Student: The target is a DUF7344 domain-containing protein, with this sequence: MGTDQPPDTSAVFELLTDARRRYVLHHLRQSREPVDVDDLAEAIVEWEADSEPQVELDDVRAALYHVHLPKLDDASIVDFERGPGTVSLCGNLEVVEPYLEMTDDD

The starting minibinder is: SQKKELRKIKKEQKKLLKKLEAKPVMSDKELNKLRKKIFKVLYKYKKAYIAASKSVKPAVKAAFKAGLRVLTLILDKMDANAAANQ

Modelled complex:
Amino acid sequence: MGTDQPPDTSAVFELLTDARRRYVLHHLRQSREPVDVDDLAEAIVEWEADSEPQVELDDVRAALYHVHLPKLDDASIVDFERGPGTVSLCGNLEVVEPYLEMTDDD
Amino acid sequence: SQKKELRKIKKEQKKLLKKLEAKPVMSDKELNKLRKKIFKVLYKYKKAYIAASKSVKPAVKAAFKAGLRVLTLILDKMDANAAANQ
């Protein structure tokens, strides 16, 4: 059963509206292994520190667990395993990649 | 030219942003109409990016990111409507 349909283009755009979701995808592209969600949250805090010095780790972790990773997982772009608290890239990244490239800084 | 085409797409985007800024509260029907229009704008940027020369690509990327911010504004207004109805 091929029931995991890739997201359509409109769903891709909506996933890419959030800077943290874009950061997650860029970060995971550089990793060949599942990433600990707590480590990812720490990386986001460090990334945001220059512009958002009051950002707190617990808030970022909660947003990842309850909002961002579930949305990416529902679209089969990441594989989010709540038990171990890990996330890795999944097959539908290829649908998102051309648009994600356009959001890169440089 | 590629820069002229980019300016046309950016003008279309600016019209959408102005509509969003003119009304602090908009119906979901109005917002969904604008959402569909910004999707078309974002897709036009992808097509322009594929075709763009090396010197033009950064301007297309910047325009695309601005378009995503317009989409964010639309989605934020839709979320605010959902919260107000609960």

All structures and outcomes discussed here are computed predictions, and none is a laboratory measurement.

How does a mutant with F39L and L75Y in the binder fare?

Tutor: It comes out behind its parent, the starting design, in the prediction. On binder helix 2, F39 rests against the target's S10, F13 and E14, and leucine no longer reaches E14. On helix 3, Y75 keeps target E14 and adds T17, but binder L71 loses E14. Looser packing around that glutamate may be the cost, though either replacement could be responsible.

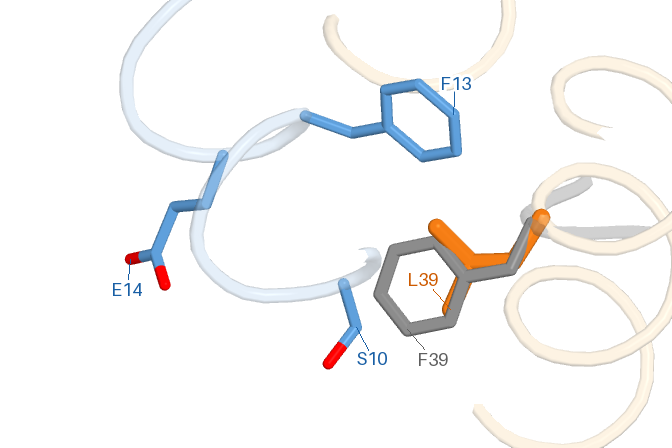
F39L beside target S10, F13 and E14, with the old side chain gray, the new one orange and target residues blue. The close-ups each come from a single predicted structure, whose polar contacts are dashed; the text goes by what most predictions agree on, which may be fewer bonds.

Student: What about Y49L with L71G?

Tutor: That mutant is predicted to bind far more weakly. In the parent, Y49 on helix 2 lies against target E101 and M102, while L71 covers target F13, E14 and T17. Neither new residue holds a steady contact, and binder R35 and F39 both lose target E14. Glycine has no side chain to pack with, and the pair probably loosens both ends of the interface.

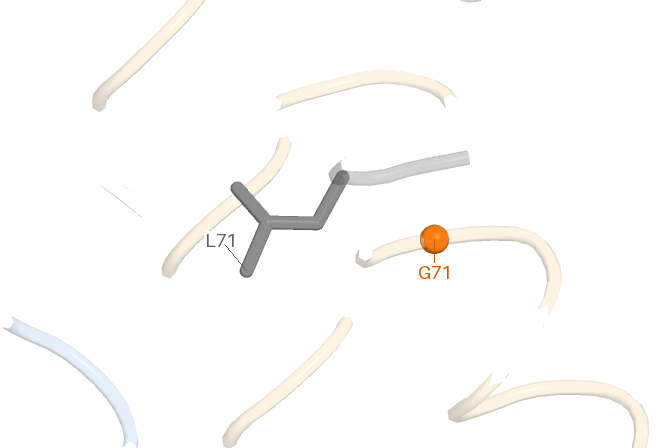
L71G, with the parent laid onto the mutant's pose and no target residue near enough to draw.

Student: And F64V alone?

Tutor: It falls behind in the prediction. From helix 3, the F64 ring spans target F13, Y99, M102 and T103. Valine reaches only M102, and binder L68 loses target L16, so valine seems too small for this largely hydrophobic patch.

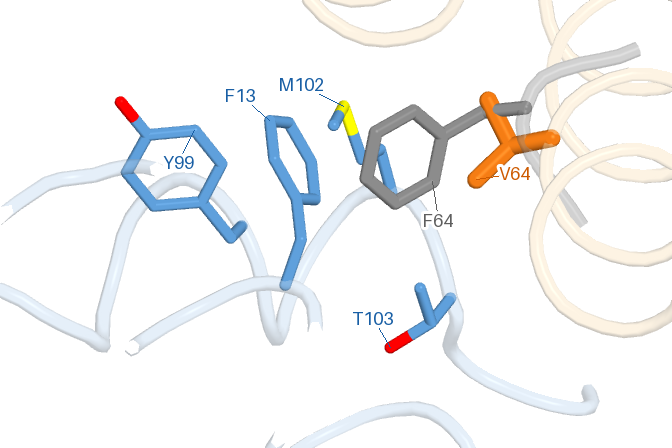
F64V among target F13, Y99, M102 and T103.

Student: What does F39H do?

Tutor: This mutant is predicted to bind more tightly, and it becomes the parent. Phenylalanine only packs against target S10, F13 and E14, whereas histidine hydrogen-bonds to S10 and E14. A ring with polar nitrogens plausibly suits that serine and glutamate better. Elsewhere, binder Y43 gains contact with target F13, and binder Y49 forms a hydrogen bond to target E101.

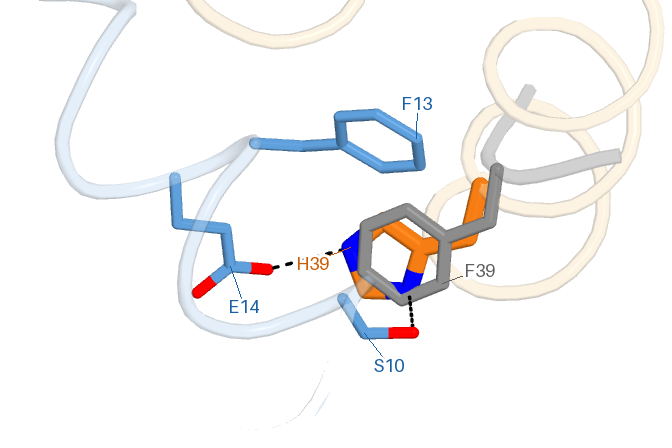
F39H with target S10, F13 and E14.

Student: With H39 in place, what comes of L42Q and L71K?

Tutor: They come out far behind, and the prediction cannot place the binder reliably. In the parent, both leucines touch target F13, L42 from helix 2 and L71 from helix 3. Polar and charged side chains probably make poor neighbours for that aromatic ring, but their separate effects are unknown.

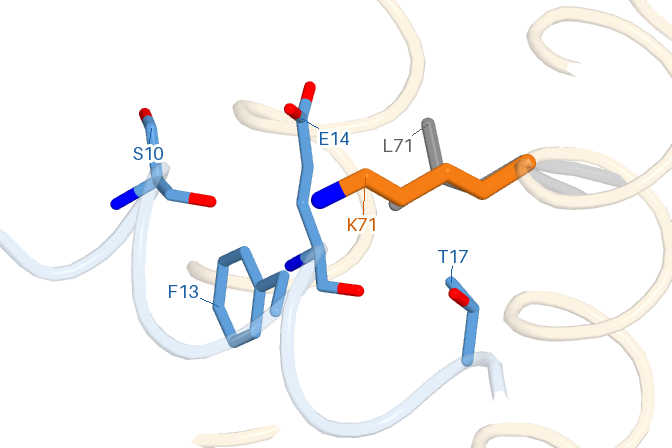
L71K laid onto the parent's pose, near target S10, F13, E14 and T17.

Student: How about L42Y with Y49V?

Tutor: Predicted binding is much weaker, again without a dependable bound arrangement. Tyrosine may be too bulky where L42 meets target F13, and valine cannot make the hydrogen bond from Y49 to target E101. Both explanations are inferences from the parent's contacts.

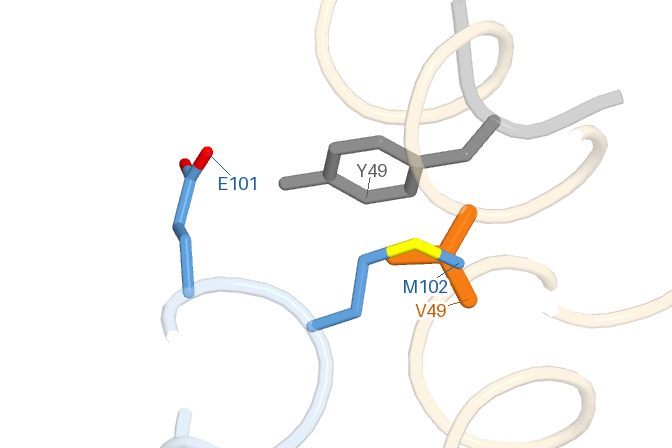
Y49V superimposed on the parent's pose, with target E101 and M102.

Student: Does R35Q change anything?

Tutor: It comes out about level in the prediction, so the parent keeps R35. This helix 2 arginine forms a salt bridge with target E14, and glutamine substitutes a hydrogen bond. Other contacts shuffle, with target F13 gaining binder H39 but losing Y43 and F64. A neutral hydrogen-bond donor appears to be enough here.

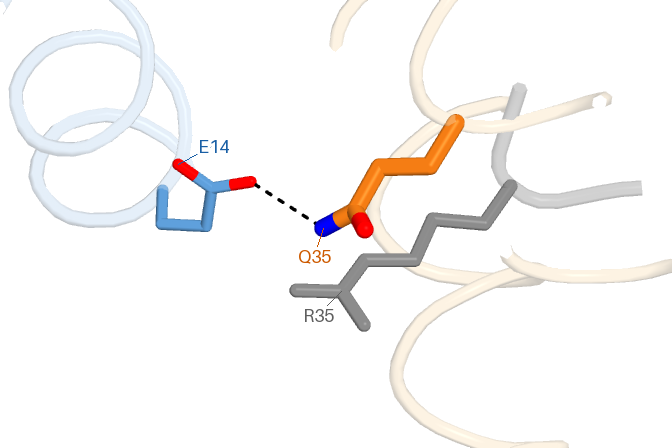
R35Q next to target E14.

Student: What happens with K46V and K61V?

Tutor: The pair is predicted to bind more weakly. On helix 2, V46 touches target F13 and Y99 but lacks lysine's hydrogen bond to Y99. On helix 3, V61 keeps only target M102, giving up the salt bridge to D106 and hydrogen bonds to the backbone of E101 and D104. The added hydrophobic contact apparently does not repay those polar losses.

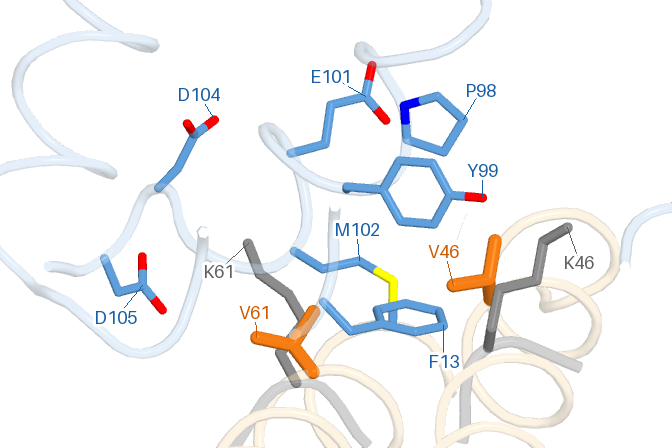
K46V and K61V with target F13, Y99, E101, M102, D104 and their neighbours.

Student: And Y49K together with L71Y?

Tutor: The prediction puts this mutant behind. K49 trades tyrosine's hydrogen bond to target E101 for a salt bridge, and Y71 touches the same target residues as leucine. However, binder R35 loses its bridge to target E14, and H39 loses its hydrogen bonds to target S10 and E14. The larger ring at 71 may disturb that network, although this mutant does not isolate it.

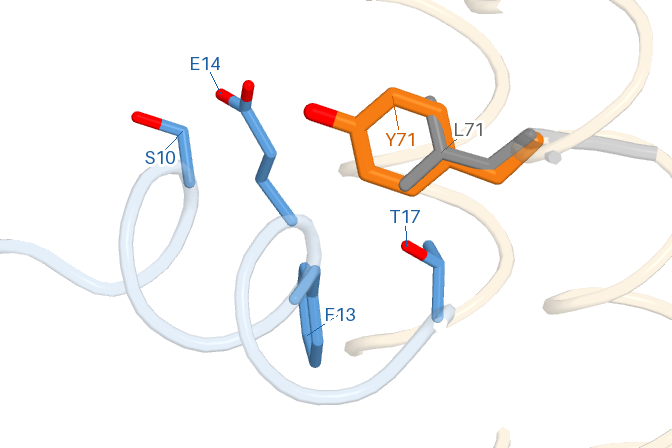
L71Y beside target S10, F13, E14 and T17.

Student: Where do V60L and F64K leave the design?

Tutor: Far behind in the prediction, with no trustworthy placement on the target. In the parent, V60 on helix 3 only grazes target M102, while F64 sits among target F13, Y99, M102 and T103. Burying a lysine's charge there is a likely penalty, but the larger residue at 60 could contribute.

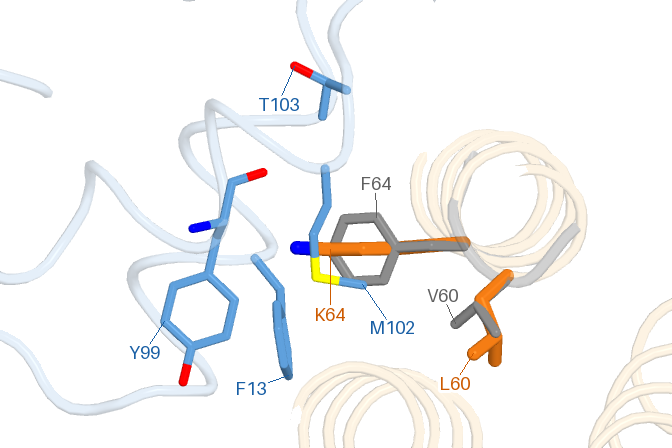
F64K and V60L laid onto the parent's pose, with target F13, Y99, M102 and T103.

Student: What is the effect of Y43D?

Tutor: Weaker binding is predicted. Both residues at this helix 2 position touch target F13, so the contacts do not explain the result. Possibly a carboxylate is unwelcome next to a hydrophobic ring on an already acidic surface.

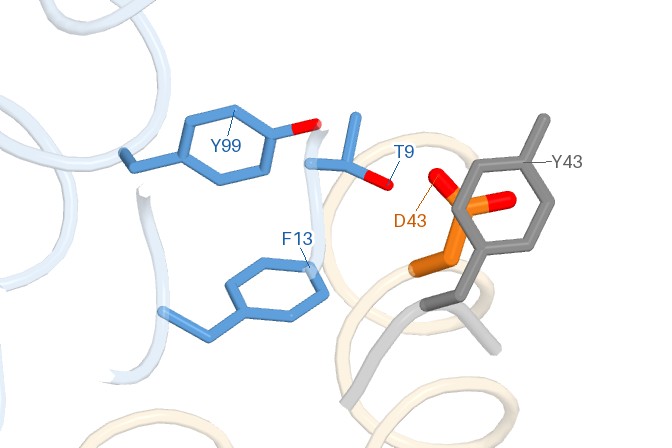
Y43D near target T9, F13 and Y99.

Student: How does L42I with P58G compare?

Tutor: It comes out behind the parent in the prediction. Isoleucine still meets target F13, and glycine loses the faint touch that P58, on helix 3, makes with target D106. Binder Y43 gains target T9, but Y49 lets go of target E101 and F64 of target F13. Altered branching or a more flexible backbone might shift how the helices sit.

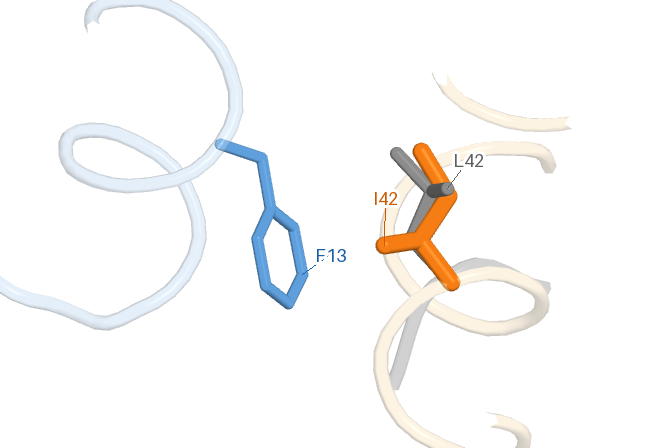
L42I against target F13.

Student: What about R35N and L71W?

Tutor: This mutant is predicted to bind far more weakly. The short asparagine has no steady partner in place of arginine's bridge to target E14. Tryptophan keeps target F13 but loses E14 and T17, and binder H39 loses its hydrogen bonds. The resemblance to the L71Y mutant suggests that large rings fit poorly here, though each comes with another replacement.

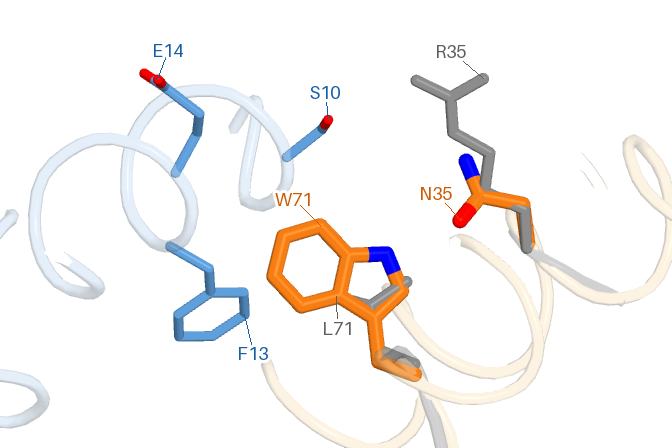
L71W and R35N with target S10, F13 and E14, the parent laid onto the mutant's pose.

Student: And K61H by itself?

Tutor: It lands far behind in the prediction. Histidine touches target M102 and hydrogen-bonds to its backbone, but lysine's links to the backbone of target E101 and D104 disappear, along with the D106 salt bridge. Binder Y49 also loses its hydrogen bond to target E101. The target's acidic tail seems to favor a reach and positive charge that the shorter, mostly neutral histidine lacks.

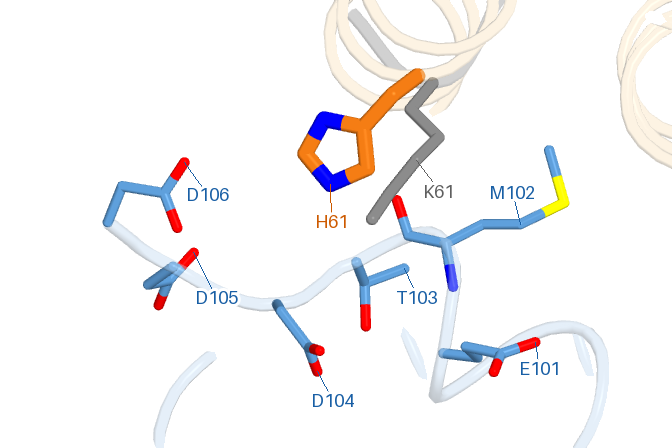
K61H alongside target residues E101 through D106.

Student: What does L68R bring?

Tutor: Its predicted binding is weaker. L68, on helix 3, only brushes target F13, L16, T17 and T103. Arginine makes firmer contacts and a salt bridge to target D106, but it also approaches the positively charged target R22. That repulsion, plus lost hydrogen bonds from binder H39 to target S10 and binder K46 to target Y99, may outweigh the gain.

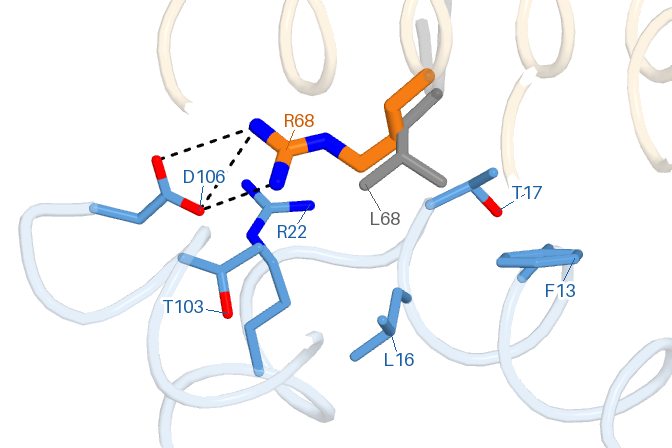
L68R among target F13, L16, T17, R22, T103 and D106.

Student: Suppose the replacements are K61W and L68N?

Tutor: Then the mutant trails far behind in the prediction, and its position on the target is uncertain. Tryptophan cannot reproduce lysine's salt bridge to target D106, and asparagine would put a polar group near target F13 and L16. Either could matter.

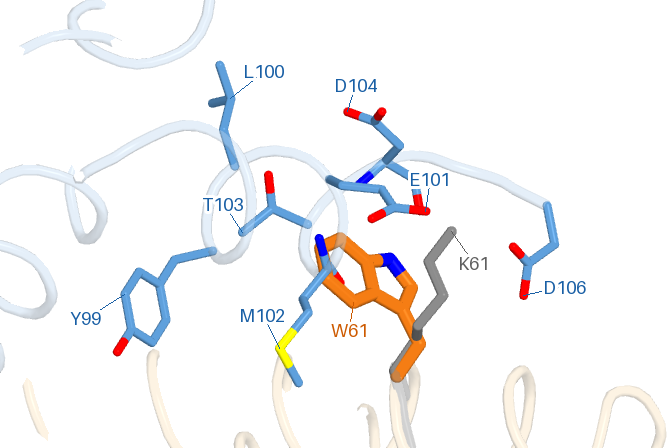
K61W superimposed on the parent's pose, with target Y99 through D104 and D106.

Student: How does L68M fare?

Tutor: It is predicted to bind more weakly. Methionine settles more fully against target F13, L16 and T17 than leucine does. Yet, as with arginine, the hydrogen bonds from binder H39 to target S10 and binder K46 to target Y99 vanish, and binder Y43 leaves target F13. A longer side chain here may gain contact at its neighbours' expense.

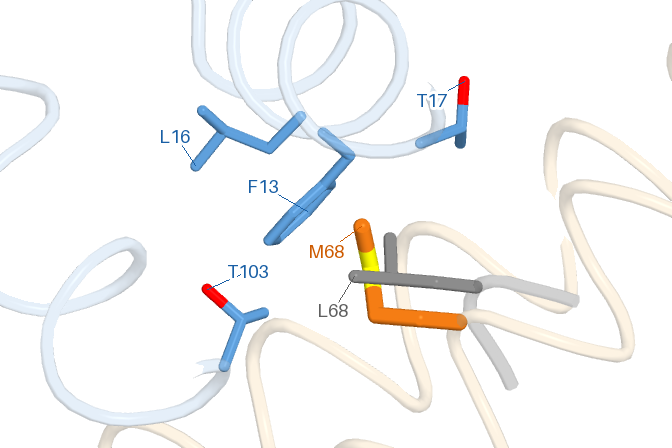
L68M with target F13, L16, T17 and T103.

Student: What happens with F64I and K65R?

Tutor: This mutant comes out ahead in the prediction and becomes the parent. On helix 3, R65 retains lysine's contact with target T103, its hydrogen bond to the D104 backbone and its D105 salt bridge, and adds packing against D105. I64 keeps only target M102, while binder L68 gains target T103, and binder Y43 and L71 lose target F13. Arginine's fuller grip may offset the lost ring, but neither replacement appears alone, so the credit belongs to the pair.

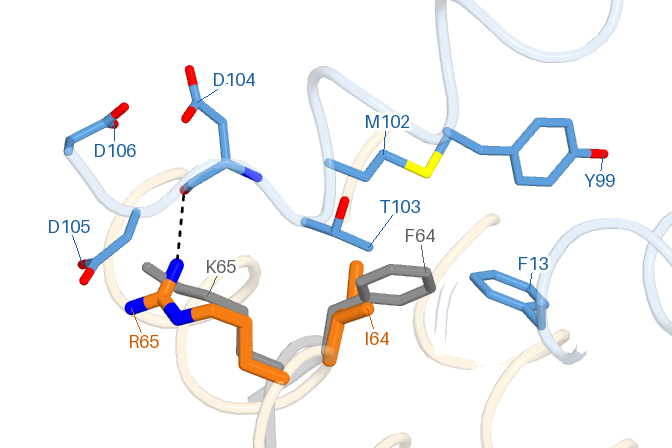
K65R and F64I with target F13, Y99 and M102 through D106.

Student: On that parent, what do M26H and K46Y do?

Tutor: They put it behind in the prediction. Binder position 26 lies in a loop and has no lasting target contact with either residue. Y46 keeps lysine's packing against target Y99 and M102 and adds F13, but loses the hydrogen bonds to T9 and Y99. As in the K46V mutant, trading polar bonds for packing looks unfavorable, though an effect of M26H cannot be excluded.

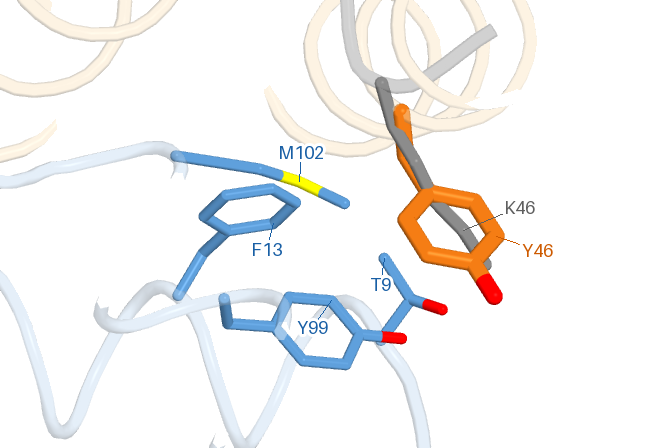
K46Y beside target T9, F13, Y99 and M102.

Student: Which design is best overall?

Tutor: The one carrying F39H, F64I and K65R. It is predicted to bind more tightly than the starting design, with a confidently modelled interface. Its sequence is: SQKKELRKIKKEQKKLLKKLEAKPVMSDKELNKLRKKIHKVLYKYKKAYIAASKSVKPAVKAAIRAGLRVLTLILDKMDANAAANQ

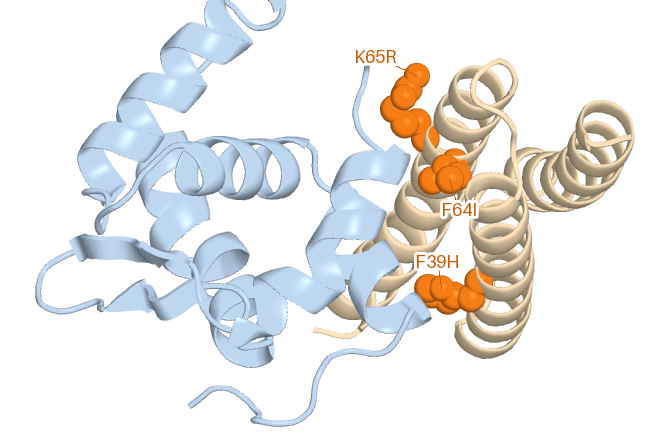
The final complex, with the target pale blue, the binder pale orange and the side chains that differ from the start as orange spheres.

Student: So what does this target want from a binder?

Tutor: The predictions favor modestly sized hydrophobic residues framed by polar contacts, on binder helices 2 and 3. Leucines at binder 42 and 68 meet target F13, L71 covers target E14 and T17, and I64, accompanied by R65, rests on target M102. Target S10 and E14 suit hydrogen-bonding partners: histidine at binder 39, and arginine or glutamine at 35. Binder K46 and Y49 bond to target Y99 and E101 respectively, while long, positive side chains at binder 61 and 65 hold the acidic tail.

The predictions disfavor histidine at binder 61, valine at 64, aspartate at 43 and longer side chains at 68. Paired replacements also caution against charge at 64, losing lysine at 46, and exchanging the leucines at 42 and 71. Extra packing tends not to help when it displaces existing hydrogen bonds.